Shaping a minibinder against a DUF6673 domain-containing protein

We begin with an 89-residue helical minibinder, its first helix lying against a mostly helical surface of the target, a DUF6673 domain-containing protein.

The target sequence: MKINGIEFEFDAYDLEDVEKAQKEMNKVVAALKNPPRNFNRIEGIKYTVKIVGDCLDNIFGKGSAEKVFKGKTNMKLALKSFEEIAIGMQEQDAEFNKEIETTREKYSPNRAERRNNRYNKKNKK

The starting design: SSDLDLVNLLLVQVIAIIMELDFFYKKDKKKRKEKDKEAKKEIKKRTGGNLEILKEMLEYAKEISKVSKVGKKAYKILKELIKEVEEEQ

Here is the predicted structure of the unmutated complex.
Amino acid sequence: MKINGIEFEFDAYDLEDVEKAQKEMNKVVAALKNPPRNFNRIEGIKYTVKIVGDCLDNIFGKGSAEKVFKGKTNMKLALKSFEEIAIGMQEQDAEFNKEIETTREKYSPNRAERRNNRYNKKNKK
Amino acid sequence: SSDLDLVNLLLVQVIAIIMELDFFYKKDKKKRKEKDKEAKKEIKKRTGGNLEILKEMLEYAKEISKVSKVGKKAYKILKELIKEVEEEQ
């Protein structure tokens, strides 16, 4: 997975990796939706960069935020970097589901496999 | 300036709401349309439907949209809200 040009290892088949990534990304969204009140622009930039930076370090290991941010405290870079994490996770989720669908096609009628969304709905409930 | 600080704070919240919808909501297409409507309503609520705040947020969203798909969606949603609020007046 590539974040601001930095390549990181992520195993979409590892439950611990997937659960940690989902937990950390949910924490970022919650924190950005409910920021501290009455902070100024400088505090807002620092807050956003810190929240995303902690997410990077918790998912990819200590020092990851420093590599991605290249020593800058930049809110636009932080938001873009978080978006790239989210897109990368979506792409791996789609690749994982494609591999499951291919396996089921081997043992199931082909027309039934196009209804893979039913299994995903059951799992989300 | 407190106005610039408020606009920046609200834009980050708008971006987070859109990220939550786009990246963490995986319902079917029919319910997706209702969630989009709910997200726009939430954004209108947080901004108080204030045209000056919305227009200032739009300018910051324009800059983020140059590097971010979520920034592009924020820009689009803010334009729609501005149009709707202007039509209500």

All structures and binding effects here are model predictions, and experiments might show something different.

At one end of the binder's first helix, Asp5 and Leu9 meet the target's loop from Pro35 to Asn40. Midway, the binder's Val12, Ile15 and Met19 cover the target's Leu32, Leu79 and Phe82, and binder Glu20 pairs with target Lys33. Binder Phe23 and Phe24 close the far end, while the start of the binder's fourth helix makes backbone hydrogen bonds to target Glu83. We compare each mutant with the parent sequence, meaning the best design so far.

1. With D5N+Q13Y+F23L+S68R, predicted affinity falls sharply. In the parent, Asp5 hydrogen-bonds to the backbone of target Arg41, Gln13 touches target Lys33 and Pro35, Phe23 covers target Ala86 and Ile87, and Ser68 hydrogen-bonds to target Glu83. The mutant cannot be placed reliably, and we cannot single out a culprit.

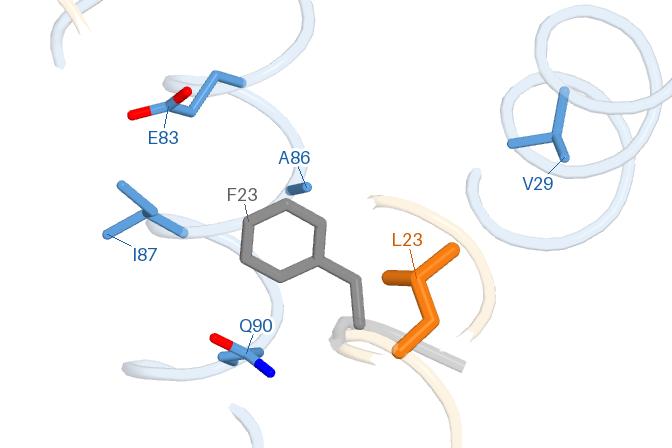
F23L, overlaid on the parent's pose near target Ala86, Ile87 and Gln90, with the old side chain gray, the new one orange and target residues blue. Throughout, dashed lines are the polar contacts of just the one model drawn; the discussion ignores those that don't recur across predictions.

2. Under L9Y+I15L+A16G, the interface is predicted to strengthen. Tyr9 keeps leucine's contacts with target Pro35 and Phe39 and adds the target's Arg37 and Asn38, so its broad ring may suit this loop. Leu15 still rests on target Leu79, while Gly16 only grazes target Leu32 and Lys33, where alanine was packed. We cannot divide the credit, and all three substitutions enter the parent sequence.

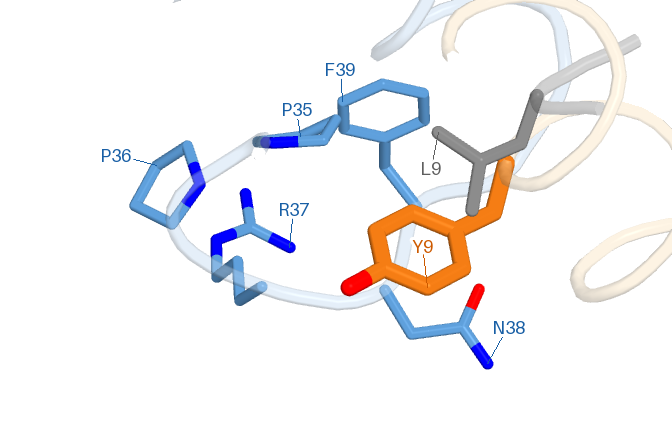
L9Y beside the target loop from Pro35 to Phe39.

3. V12K is predicted to be a worse binder than the parent. Valine sits against target Leu32 and Phe39, whereas lysine reaches target Leu32, Gly44 and Met75, and nearby binder residues lose contacts with the loop. Burying a charge in this greasy patch is probably costly, and Val12 stays.

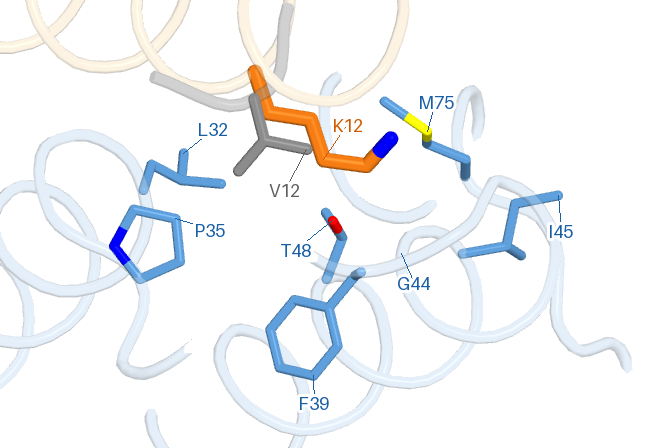
V12K among target Leu32, Phe39, Gly44 and Met75.

4. G16F+F23Y+R46F+K69H: a much worse binder, by prediction. No dependable pose emerges. A ring at position 16 may crowd the target helix, and Phe46 cannot make arginine's hydrogen bond to the backbone of target Lys33. Binder positions 23 and 69, both beside target Glu83, change too, so the cause stays open.

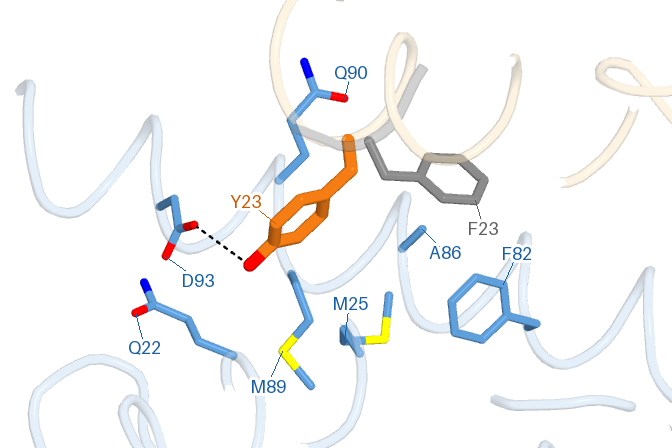
F23Y near target Met25, Phe82, Ala86 and Gln90.

5. Where L6H+Q13I+G16N+F24W is made, computed affinity drops steeply, leaving no trustworthy pose. Binder Leu6 has no steady partner, but Gln13 touches target Pro35, and Phe24 lies on target Met25, Asn26 and Val29. Crowding at position 16 is again one possible explanation.

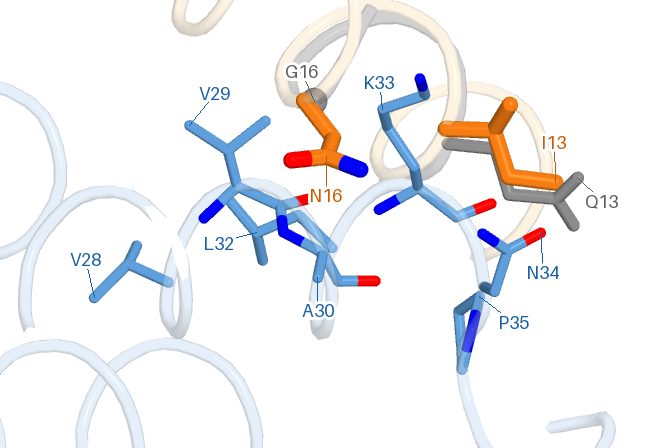
Q13I+G16N, overlaid on the parent's pose along target Val29, Leu32, Lys33 and Pro35.

6. With Q13R, predicted affinity falls a long way, and the binder's placement becomes uncertain. Glutamine leans on target Pro35. Arginine is longer and would bring positive charge near target Lys33, so either bulk or repulsion could be responsible.

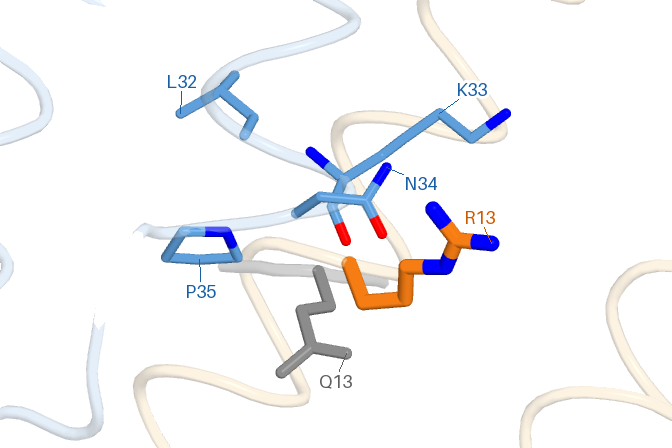
Q13R, overlaid on the parent's pose near target Lys33 and Pro35.

7. Under G16I, the modelled interface becomes far weaker. Here position 16 changes alone, and that is enough to lose a reliable pose. Glycine lets the binder's helix lie close to target Val29, Leu32 and Lys33, and a branched side chain probably props the helices apart.

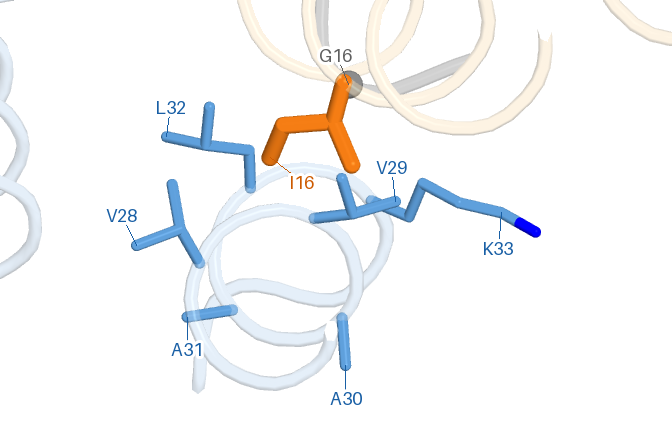
G16I, overlaid on the parent's pose facing target Val29, Leu32 and Lys33.

8. F24Q is predicted to bind about as well as the parent. The ring's packing against target Met25, Asn26 and Val29 shrinks to a light touch on Asn26. Meanwhile, binder Phe23 picks up target Asn26, and binder Arg46 hydrogen-bonds to target Asn34, perhaps compensating. The ring looks dispensable, but without a gain the parent stands.

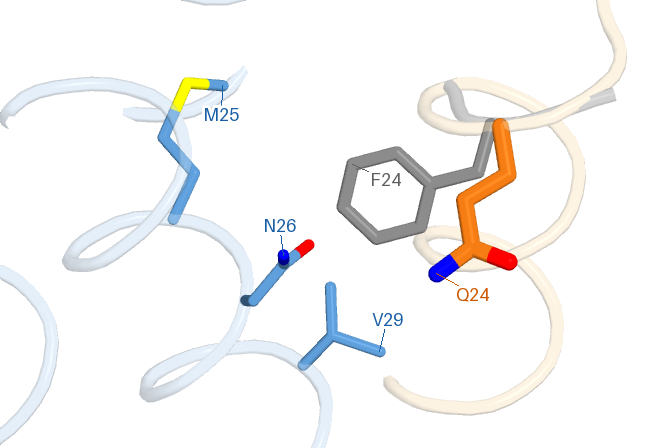
F24Q beside target Met25, Asn26 and Val29.

9. G16D+F24V+E63L: a far poorer predicted binder, with no credible pose. Aspartate puts bulk and charge into the tight spot at position 16, and Leu63 gives up a salt bridge to target Lys76. Since position 24 tolerates glutamine, those two are the likelier causes.

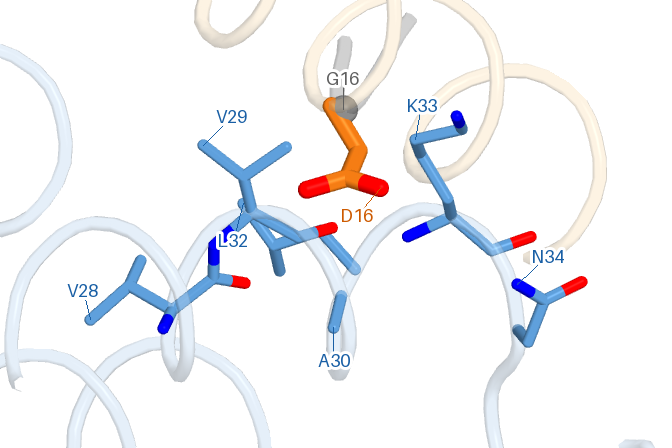
G16D, overlaid on the parent's pose against target Val29, Leu32 and Lys33.

10. Where D5V+L6V+M19Q+D22A is made, expected affinity plunges and the pose is unresolved. In the parent, Asp5 touches target Phe39 and Asn40, Asp22 skims target Gln90, and Met19 nestles among target Leu32, Leu79 and Phe82. A polar amide in that hydrophobic cluster is a natural suspect, though it is not tested alone.

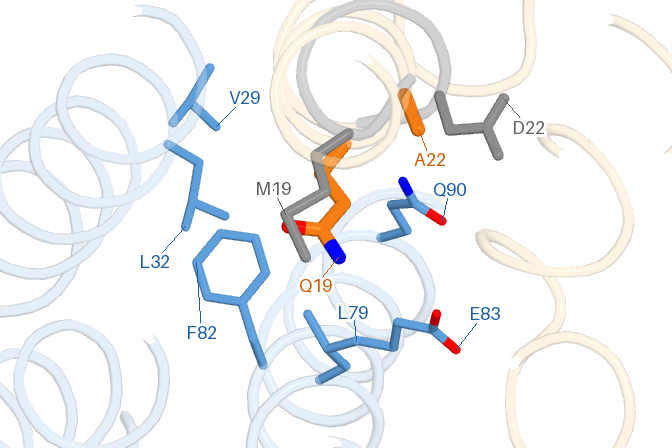
M19Q+D22A, overlaid on the parent's pose near target Leu32, Leu79, Phe82 and Gln90.

11. With Y9Q+V70N+G71N, modelled affinity falls heavily. The binder loses the ring that spans the target loop, and it gains two asparagines where Val70 holds target Glu83 and Gly71 brushes it. Either site could suffer, but we have no reliable structure to inspect.

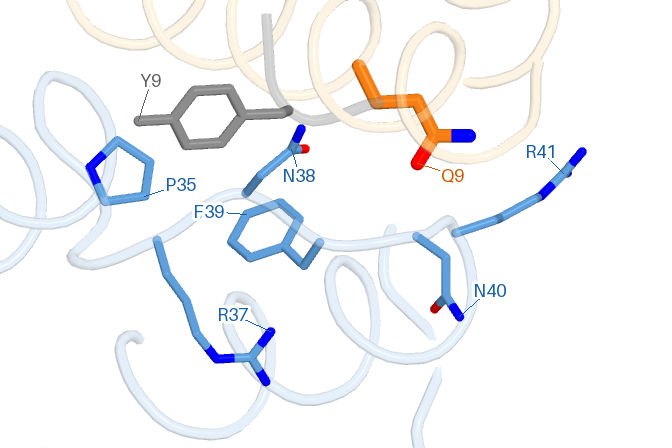
Y9Q, overlaid on the parent's pose beside target Pro35, Arg37, Asn38 and Phe39.

12. Under D5F+E63Q+K69R, the interface is expected to weaken greatly. Phe5 brings a large ring to target Phe39 and Asn40, and Gln63 lacks the charge that pairs with target Lys76. Arg69 could in principle keep the backbone bond to target Glu83, but the pose is too uncertain to tell.

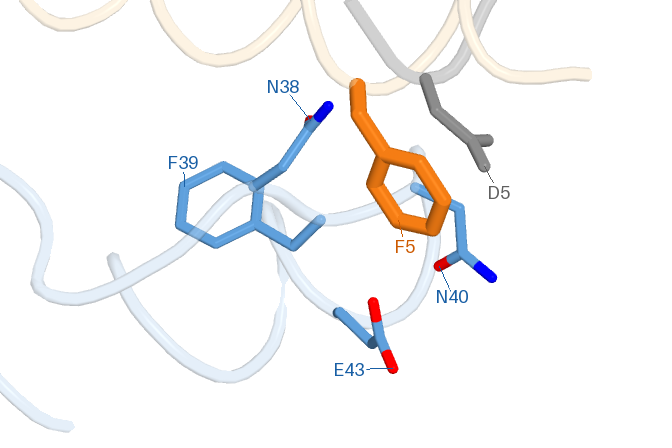
D5F, overlaid on the parent's pose near target Asn38, Phe39 and Asn40.

13. L15D is predicted to be a far worse binder than the parent, and it finds no convincing pose. Leu15 lies against target Leu79, as the original isoleucine does. A carboxylate there would have to shed water for a nonpolar partner, which likely explains the loss.

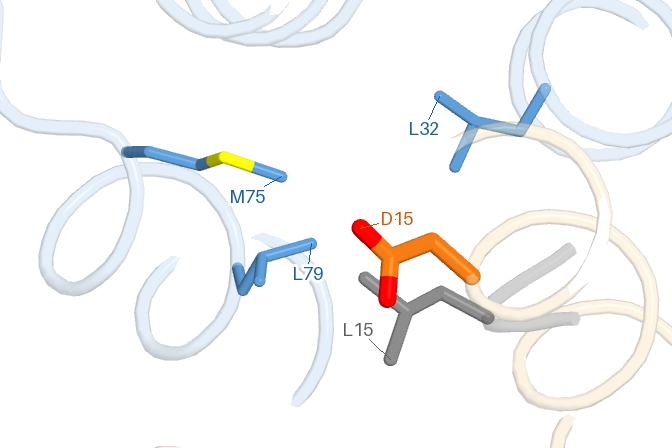
L15D, overlaid on the parent's pose among target Leu32, Met75 and Leu79.

14. V67D: essentially no change in predicted binding. Aspartate keeps valine's contact with target Lys76 and adds a salt bridge to it. However, binder Ile64 leaves target Leu79, and binder Ser68 loses its hydrogen bond to target Glu83. Gain and losses may cancel, and Val67 remains.

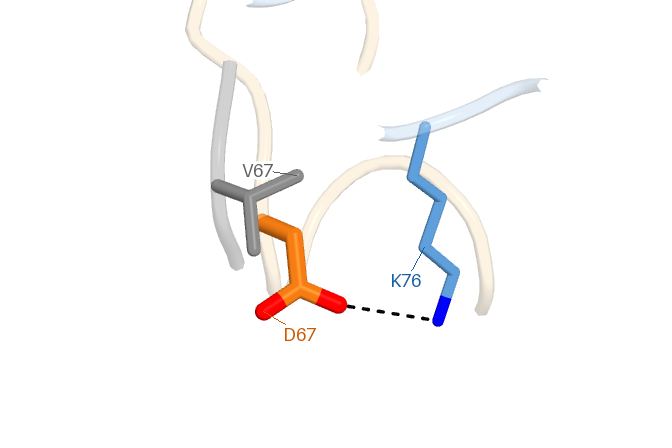
V67D beside target Lys76.

15. Where K69L is made, predicted affinity climbs. Both residues make the same backbone hydrogen bond to target Glu83, so the contacts do not explain the gain. Leu69 joins the parent sequence.

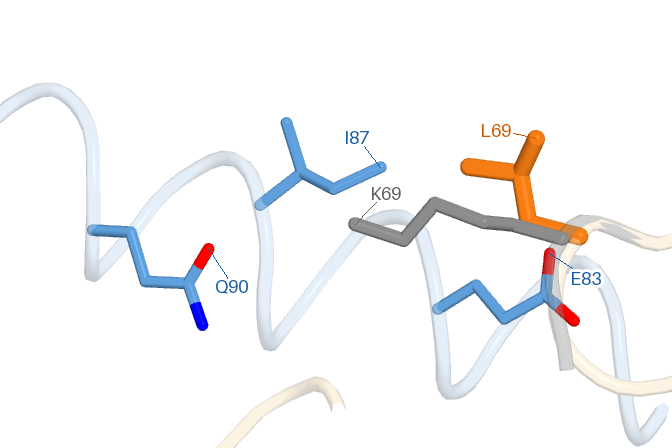
K69L near target Glu83, Ile87 and Gln90.

16. With L4E+N8A+K26R+Y60E, computed affinity rises. Glu60 turns tyrosine's packing against target Arg41 into a salt bridge, and binder Glu4 now just reaches that arginine. Ala8 keeps touching it but lets go of target Asn40. At the other end, Arg26 rests against target Gln90 and hydrogen-bonds to it, where lysine makes only glancing contact. The new polar pairings plausibly help, though none is isolated, and all four substitutions carry forward.

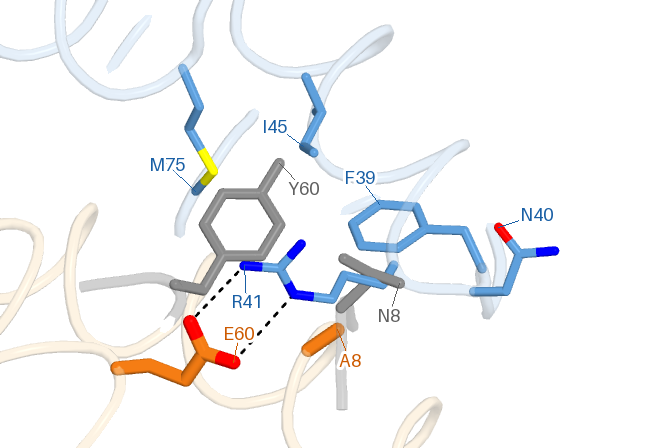
N8A+Y60E around target Asn40, Arg41 and Met75.

17. Under G16A+D36E+L69F+V70S, the predicted interface becomes much weaker. Ala16 presses on target Leu32 and Lys33, while binder Leu15 loses target Leu79 and binder Met19 loses target Leu32, suggesting that even a methyl group may shift the helix. Ser70 keeps the backbone bond to target Glu83 but loses valine's packing, Phe69 adds target Ile87, and binder position 36 still has no steady contact. The blame may be shared, and the parent is kept.

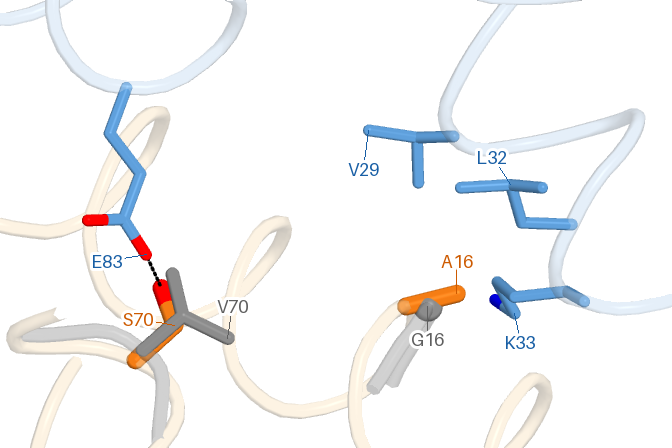
G16A+V70S near target Leu32, Lys33 and Glu83, with the parent overlaid on the mutant's pose.

The best design therefore carries L4E+N8A+L9Y+I15L+A16G+K26R+Y60E+K69L. Its interface is modelled with confidence, and it is predicted to bind far better than the starting design.

The final sequence: SSDEDLVAYLLVQVLGIIMELDFFYRKDKKKRKEKDKEAKKEIKKRTGGNLEILKEMLEEAKEISKVSLVGKKAYKILKELIKEVEEEQ

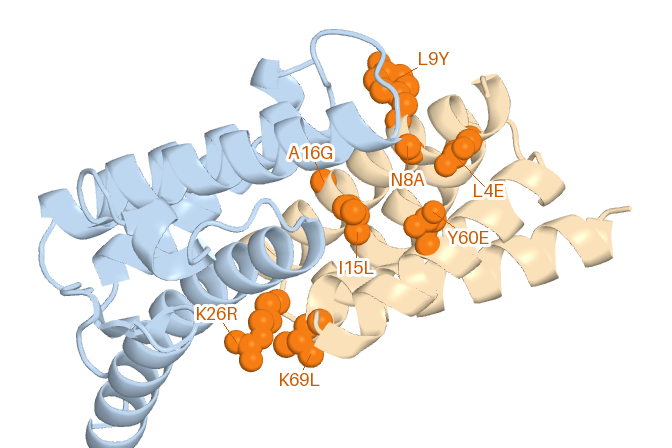
The final complex, with the target pale blue, the binder pale orange and the side chains that differ from the start as orange spheres.

So what does this target want? The predictions favor a hydrophobic stripe on the binder's first helix, with Val12, Leu15 and Met19 covering the target's Leu32, Phe39, Leu79 and Phe82. They favor glycine at binder position 16, where the helices come close, and tyrosine at 9 along the target loop, although those two arrive together.

Around that core, they favor complementary polar partners: binder Glu20, Glu60 and Glu63 for target Lys33, Arg41 and Lys76, and binder Arg26 and Lys27 for target Gln90 and Asp93. Target Glu83 is held by the binder's Ser68 and by the backbone of positions 69 and 70, where leucine and valine serve well.

Binder positions 24 and 67 show some latitude, and an extra salt bridge does not guarantee a predicted gain. What the predictions tell us to avoid is charge in the hydrophobic stripe at 12 or 15, arginine at 13, and bulk at 16.